# Reading a minibinder interface, edit by edit

The target is a bacterial UPF0033 domain-containing protein.

Target sequence: MQLNSLKYDRFLDLRGLECPLPVVNAREEIGEMDVGGILKVYATDHGSLKNFQGWAQAAKNIVLIAQGVDSNDGIVFYTHYILKIQQPTGTAPRK

Starting minibinder: EEEEEEEEEIEDLRRILRRLFEALDKPEFIPPFSYLAENASKLLRGFSSEERSAARALLREAREEREPFSRGSSRYSAFRDFLRIALARQ

Backbone model:
């Protein structure tokens, strides 16, 4: 059973990676996205729930708009949806 | 120059609000109340004094809520209306 009803613009499958690597990878990808873009992430490390929450609390360029927990054949995984809300000031022109 | 930056900021805000409004009825959506509260001045441009007061109270209560908003609650309906109005006035 999937909780994949939200739209997204990019997807990262980061299952198997230990914290903080899922957030590190997600942060890099968000940096290359347009404001208003949504990134979907899969992770298997239970700590990713708090890591993504902590990132969203500290960062000024994103908000965490959804988190889900699911399982496939007894293997628990987590889904995170991140919305980019801001470009860094003084950045290159947008294209 | 200031007009061009303000226009980009408004377009960015409109895009963000549209994405939030589109997500509003999905079961996994987590309303980003802290973001909305911290950016209330921008979000509430064009709101009347009464509307601004109600919106700020809603955001404050949501951040202090011991229980999460439920999808069927009057408070969640108020949040939906807030997003609809904010989006329309950007």
């Amino acid at each position: 059973m999937q909780l994949n009803s939200l739209k997204y613009d990019r997807f990262l499958d980061l299952r198997g990676l230990e914290c903080p690597l899922p957030v590190v990878n997600a942060r890099e990808e968000i940096g290359e996205m347009d404001v208003g873009g949504i990134l979907k992430v899969y992770a298997t490390d239970h700590g990713s729930l708090k890591n993504f929450q902590g990132w969203a609390q500290a960062a000024k360029n994103i908000v965490l708009i959804a988190q889900g927990v699911d399982s496939n054949d007894g293997i628990v995984f987590y889904t995170h949806y991140i919305l980019k809300i801001q470009q860094p000031t003084g950045t290159a022109p947008r294209k | 120059e200031e007009e061009e930056e303000e226009e980009e900021e408004i377009e960015d805000l409109r895009r963000i609000l549209r994405r939030l409004f589109e997500a509003l009825d999905k079961p996994e959506f987590i309303p980003p109340f802290s973001y909305l509260a911290e950016n209330a001045s921008k979000l509430l441009r064009g709101f009347s004094s009464e509307e601004r007061s109600a919106a700020r109270a809603l955001l404050r209560e949501a951040r202090e809520e011991r229980e999460p908003f439920s999808r069927g609650s009057s408070r969640y309906s108020a949040f939906r209306d807030f997003l609809r109005i904010a989006l329309a006035r950007q």

Every structure and outcome here comes from computation, and none has been measured.

## 1. E8F

The binder's Glu8, in helix 1, has no lasting target contact. What does an aromatic ring do here?

Result: Predicted binding is essentially unchanged, and the starting design remains the parent. Phe8 finds no steady partner either.

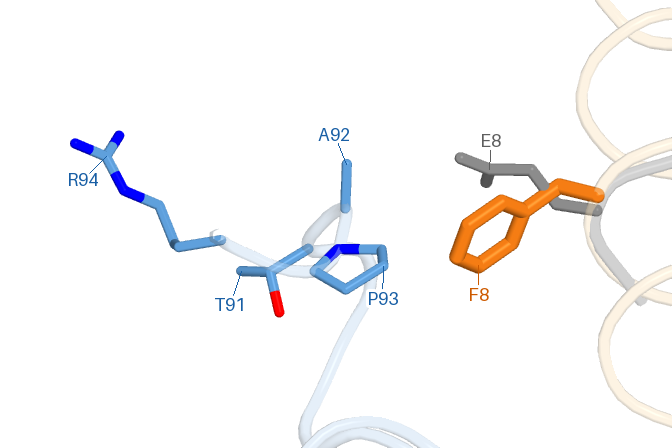
E8F near target Thr91, Ala92, Pro93 and Arg94, with the old side chain gray, the new one orange and target residues blue. Only one of the repeated predictions is pictured each time, with dashes for its possible hydrogen bonds; only those that persist from model to model count as bonds in the text.

## 2. L20E + Y35R

Leu20 in binder helix 1 rests on target Leu83, and Tyr35 in helix 2 on target Val63 and Ile85. How do charges fare in their place?

Result: The pair is predicted to weaken binding greatly, and no reliable pose emerges. Charges probably suit this hydrophobic surface poorly, though either edit could be responsible.

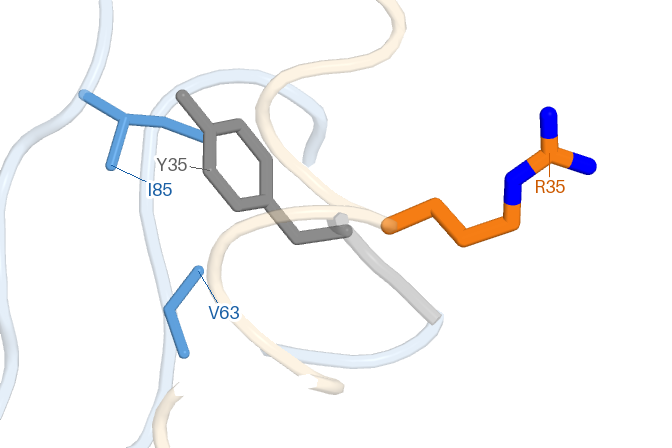
Y35R with target Val63 and Ile85.

## 3. I30F

Binder loop residue Ile30 forms a backbone-to-backbone hydrogen bond with target Ile65 and packs against Ile65, Ala66 and Gln67. What happens with a larger hydrophobe?

Result: The design scores level with the parent and is not kept. Phe30 retains the bond and contacts target Leu64, Ile65 and Gln67, suggesting room for either shape.

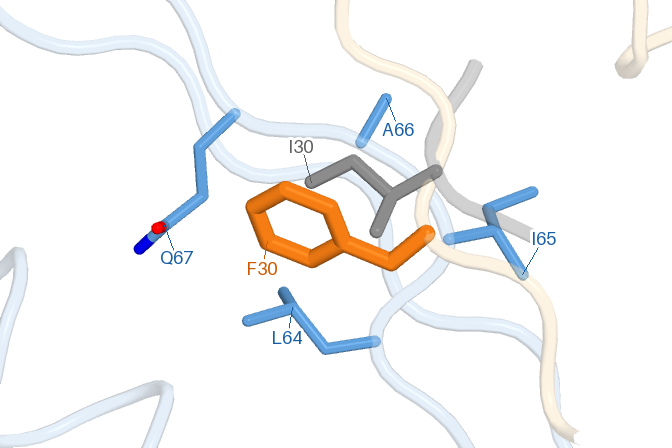
I30F with target Leu64, Ile65, Ala66 and Gln67.

## 4. A54E

Ala54, in binder helix 3, makes no steady contact with the target. Does a charge here matter?

Result: A54E is expected to enhance affinity, and this design becomes the parent. Glu54 has no steady partner either, so contacts do not explain the gain.

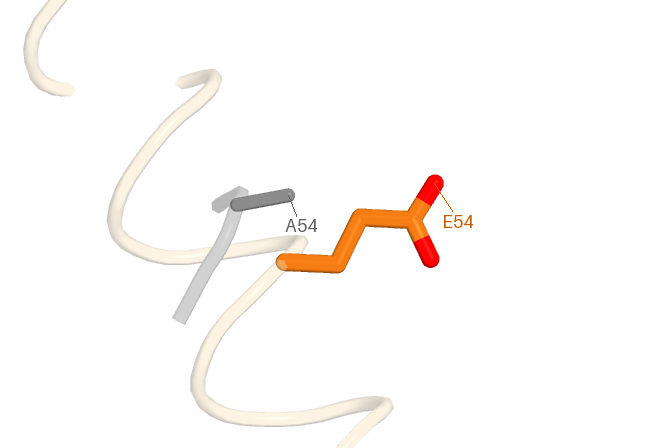
A54E, with the old binder laid onto the new pose and no target residue close enough to draw.

## 5. P32S + Y35K

The binder's loop residue Pro32 touches target Val63, while Tyr35 covers Val63 and Ile85. What follows when both rings go?

Result: The design scores far below the parent. Ser32 only grazes Val63. Lys35 still touches Ile85 and hydrogen-bonds to the target backbone at Ala56, Ala59 and Ile62, but these bonds apparently cannot replace the lost packing.

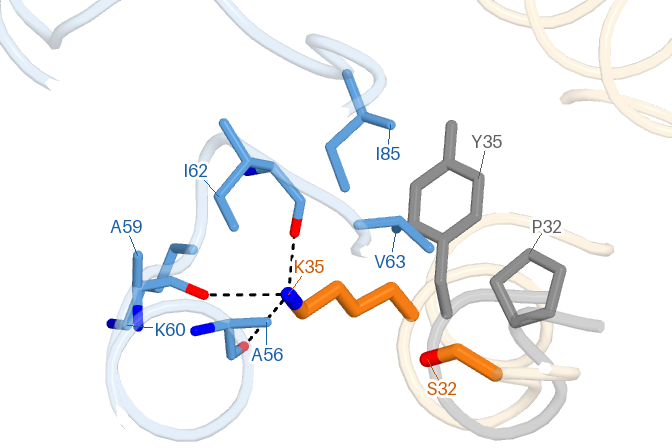
P32S + Y35K with target Ala56, Ala59, Ile62, Val63 and Ile85.

## 6. E22R + Y35R

Glu22 in binder helix 1 has no regular partner, whereas Tyr35 lies on target Val63 and Ile85. What do two arginines bring?

Result: A large drop in affinity is expected, with no dependable pose. Y35R is the likelier cause because it alters a contact, but it is not tested alone.

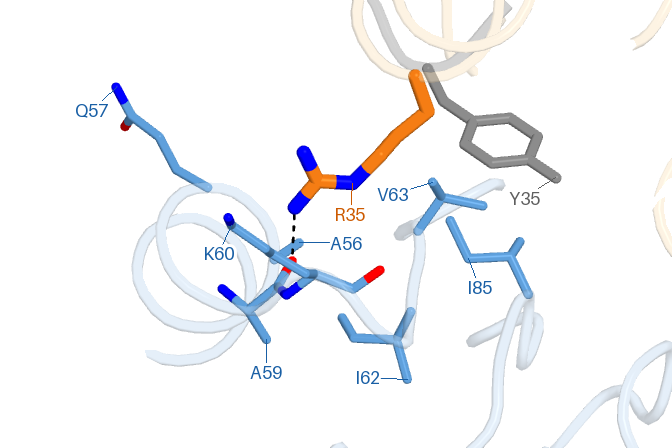
Y35R with target residues including Ala56, Ile62, Val63 and Ile85.

## 7. D12E

Asp12 in binder helix 1 sits against target Val35. Does one extra methylene make a difference?

Result: The edit is predicted to weaken binding. Glu12 still touches Val35, and binder Ile30 picks up target Gln67, so the contacts leave the loss unexplained.

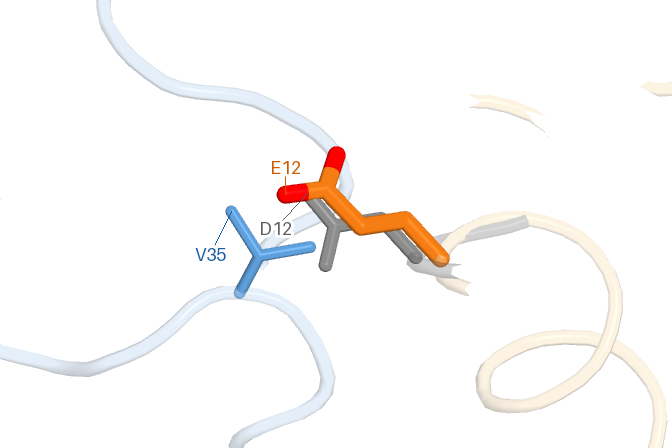
D12E with target Val35.

## 8. D12E + Y35K

Binder Asp12 contacts target Val35, and Tyr35 contacts target Val63 and Ile85. How does D12E behave alongside a lysine?

Result: This design falls far below the parent in score. Those contacts persist, and Lys35 again reaches the backbone of target Ala56, Ala59 and Ile62. Since D12E alone costs less, lysine appears to be a poor substitute for the aromatic ring.

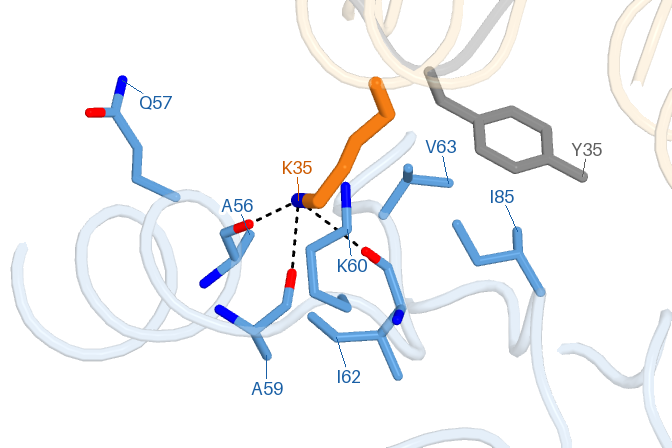
Y35K with target Ala56, Ala59, Ile62, Val63 and Ile85.

## 9. R19A

From binder helix 1, Arg19 forms a salt bridge with target Asp9, hydrogen-bonds to the Gly36 backbone and leans on Ile38 and Leu83. What if it shrinks to alanine?

Result: R19A is expected to reduce affinity sharply. Ala19 keeps only Leu83. New contacts, from binder Ala23 to target Leu6 and binder Ile30 to target Gln67, seem unable to offset losing arginine's reach and charge.

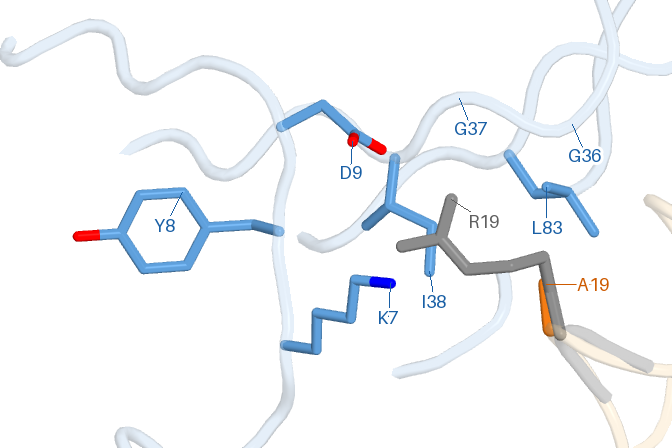
R19A with target Asp9, Gly36, Ile38 and Leu83.

## 10. L20Y

Binder Leu20 packs against target Leu83. How does tyrosine compare?

Result: Binding is predicted to weaken severely, and the pose becomes uncertain. The bulky ring and its hydroxyl may not fit where leucine does.

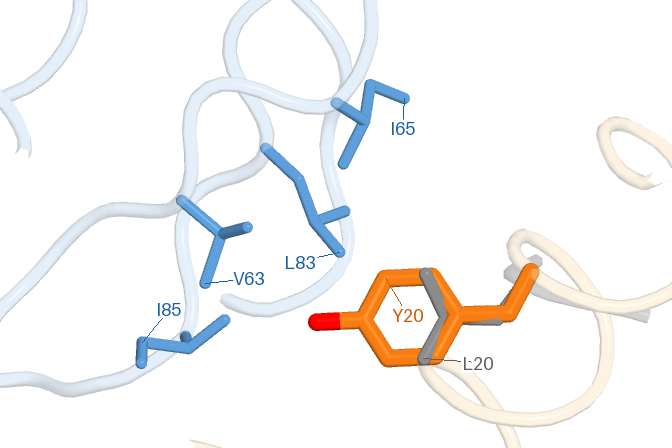
L20Y with target Val63, Ile65, Leu83 and Ile85.

## 11. L20E + K26A

Binder Leu20 meets target Leu83, and loop residue Lys26 meets target Leu6. What comes of adding one charge and removing another?

Result: The design scores well below the parent and lacks a trustworthy pose. Burying glutamate against leucine is a plausible cause, although K26A may contribute.

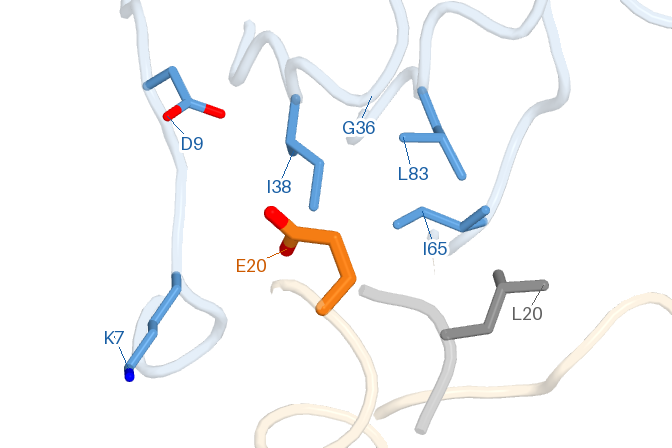
L20E laid onto the parent's pose, with target Asp9, Ile38, Ile65 and Leu83.

## 12. L20A

Here the binder's Leu20, partner of target Leu83, becomes alanine. What does a smaller nonpolar residue do?

Result: Expected affinity drops steeply, again without a reliable pose. Taken with the tyrosine and glutamate designs, this suggests that the site needs both leucine's size and its hydrophobicity.

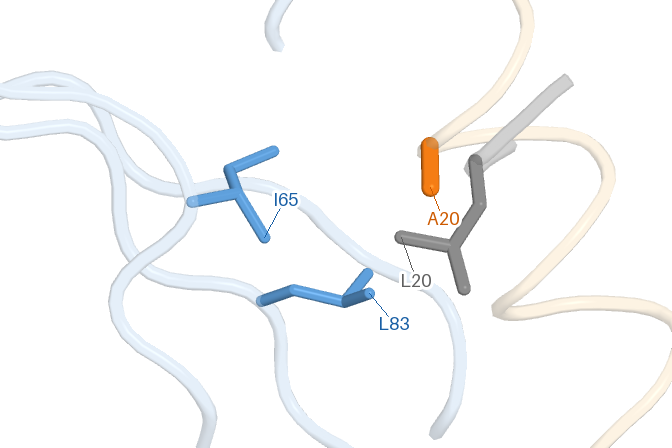
L20A with target Ile65 and Leu83.

## 13. R15I + A23E

In the parent's helix 1, Arg15 lies against target Gly36, and Ala23 just brushes target Leu6. How does this exchange play out?

Result: The edits are predicted to weaken binding. Ile15 scarcely reaches target Val35 and Gly36, while Glu23 settles on Leu6. Either the shorter reach or a charge beside leucine could be the cost.

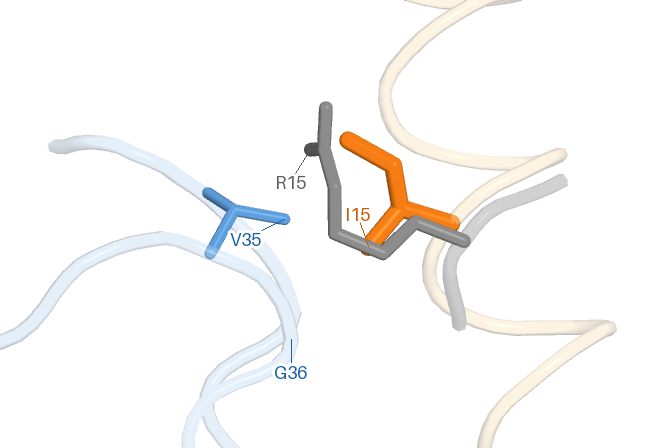
R15I with target Val35 and Gly36.

## 14. D12R + E28K

Binder Asp12 touches target Val35, and loop residue Glu28 touches target Gln67. What if both charges are reversed?

Result: Together they are expected to reduce affinity substantially. Arg12 stays on Val35, but Lys28 only skims target Ile65, Ala66 and Gln67. Looser loop packing or the added positive charge may be responsible.

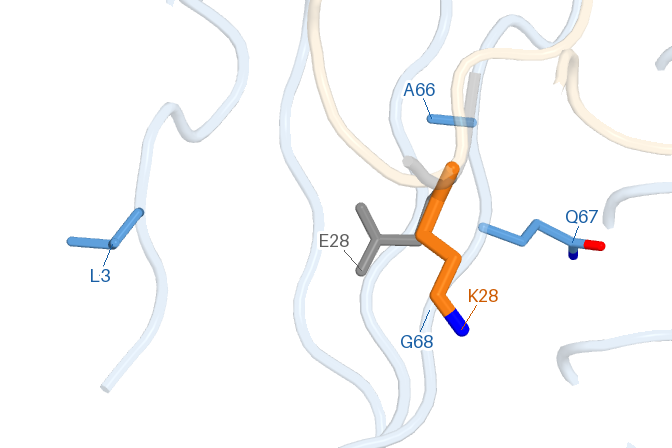
E28K with target Leu3, Ala66, Gln67 and Gly68.

## 15. I16V + K26M

Ile16 in binder helix 1 spans target Val35 and Ile85, and Lys26 rests on target Leu6. What changes with valine and methionine?

Result: The design scores about the same as the parent, which stays. Val16 keeps only Ile85, and binder Arg15 stops packing on target Gly36. Met26 moves to target Lys7 and Tyr81, and binder Glu22 gains a backbone hydrogen bond with Lys7. Gains and losses may cancel.

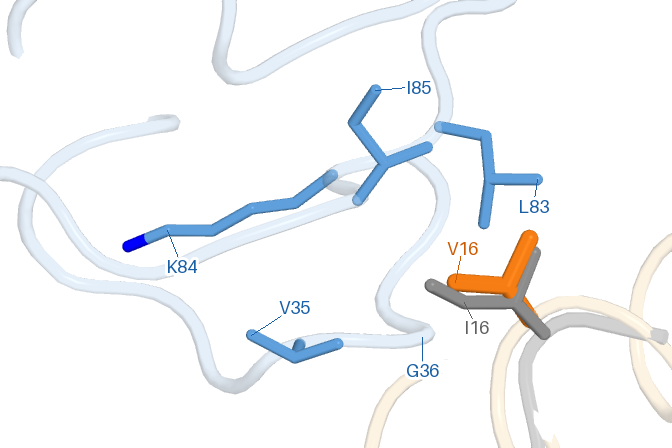
I16V with target Val35, Gly36, Leu83 and Ile85.

## 16. K26S + N39V

Binder Lys26 contacts target Leu6, while Asn39 in helix 2 has no lasting partner. How do serine and valine fare?

Result: The pair is predicted to strengthen binding, and this design becomes the parent. Ser26 stays on Leu6, and Val39 makes no steady contact. Binder Ala23 now packs on Leu6, and binder Ile30 on target Gln67. A closer fit may help, but the R19A design has both contacts too, and neither edit can be credited alone.

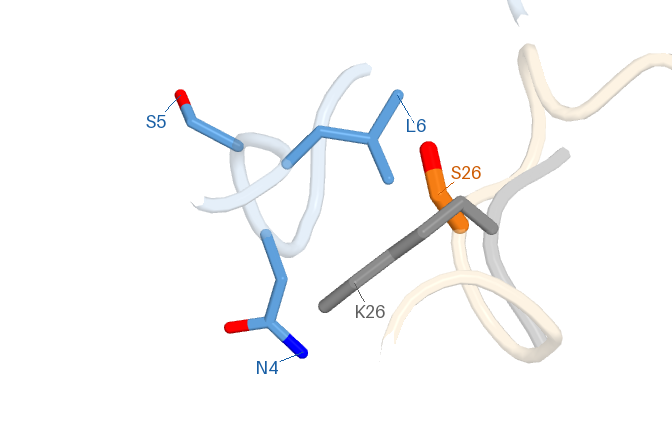
K26S with target Asn4, Ser5 and Leu6.

## 17. I30N + P32S

Binder Ile30 bonds to the backbone of target Ile65 and packs along Ile65 to Gln67, while Pro32 touches target Val63. What does a more polar loop do?

Result: The design scores far below its parent. Neither new residue holds a contact, and the pose shifts. Binder Tyr35 leaves target Ile85 for the Leu64 backbone, and binder Val39 and Lys42 reach target Val63 and Ala56, respectively. The original loop probably anchors the binder's orientation.

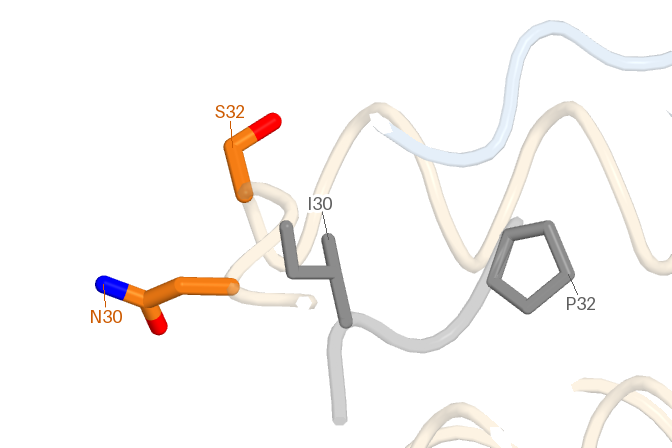
I30N + P32S, with the old binder laid onto the new pose and no target residue close enough to draw.

## 18. I30N

Binder Ile30 offers a backbone bond to target Ile65 and packing against Ile65, Ala66 and Gln67. What does asparagine do by itself?

Result: A large loss of affinity is again expected. The bond survives, but the packing disappears and the pose shifts. Binder Ala23, Pro32 and Tyr35 lose target Leu6, Val63 and Ile85, respectively. Since phenylalanine is tolerated, hydrophobic bulk appears to be the requirement.

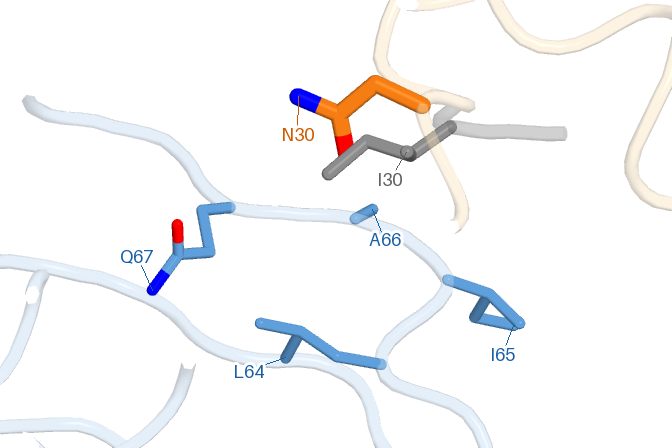
I30N with target Leu64, Ile65, Ala66 and Gln67.

## The final design

The best is design 16, which carries K26S + N39V + A54E. It scores far above the start, with a confidently predicted interface.

Final sequence: EEEEEEEEEIEDLRRILRRLFEALDSPEFIPPFSYLAEVASKLLRGFSSEERSEARALLREAREEREPFSRGSSRYSAFRDFLRIALARQ

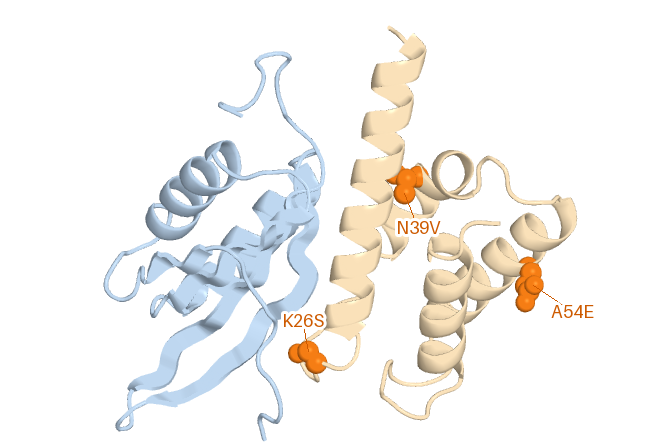
The final complex, with the target pale blue, the binder pale orange and side chains that differ from the start as orange spheres.

## What this target wants

The predictions favor a binder that covers the target's hydrophobic strands. That means leucine at binder position 20 against target Leu83, and isoleucine or phenylalanine at 30, backbone-bonded to target Ile65. Binder Ile16 and Phe29 extend the packing. Pro32 and Tyr35 are best kept over target Val63 and Ile85, although neither is edited alone.

At the polar edge, the predictions favor binder Arg19 paired with target Asp9 and the Gly36 backbone, and aspartate over glutamate at binder position 12. Ser26, Val39 and Glu54 are worth retaining, though the reasons are uncertain.

They disfavor shortening Arg19, resizing or charging Leu20, a polar residue at 30 and a positive charge at 35. Against this target, new hydrogen bonds seem a poor trade for well-fitted hydrophobic packing.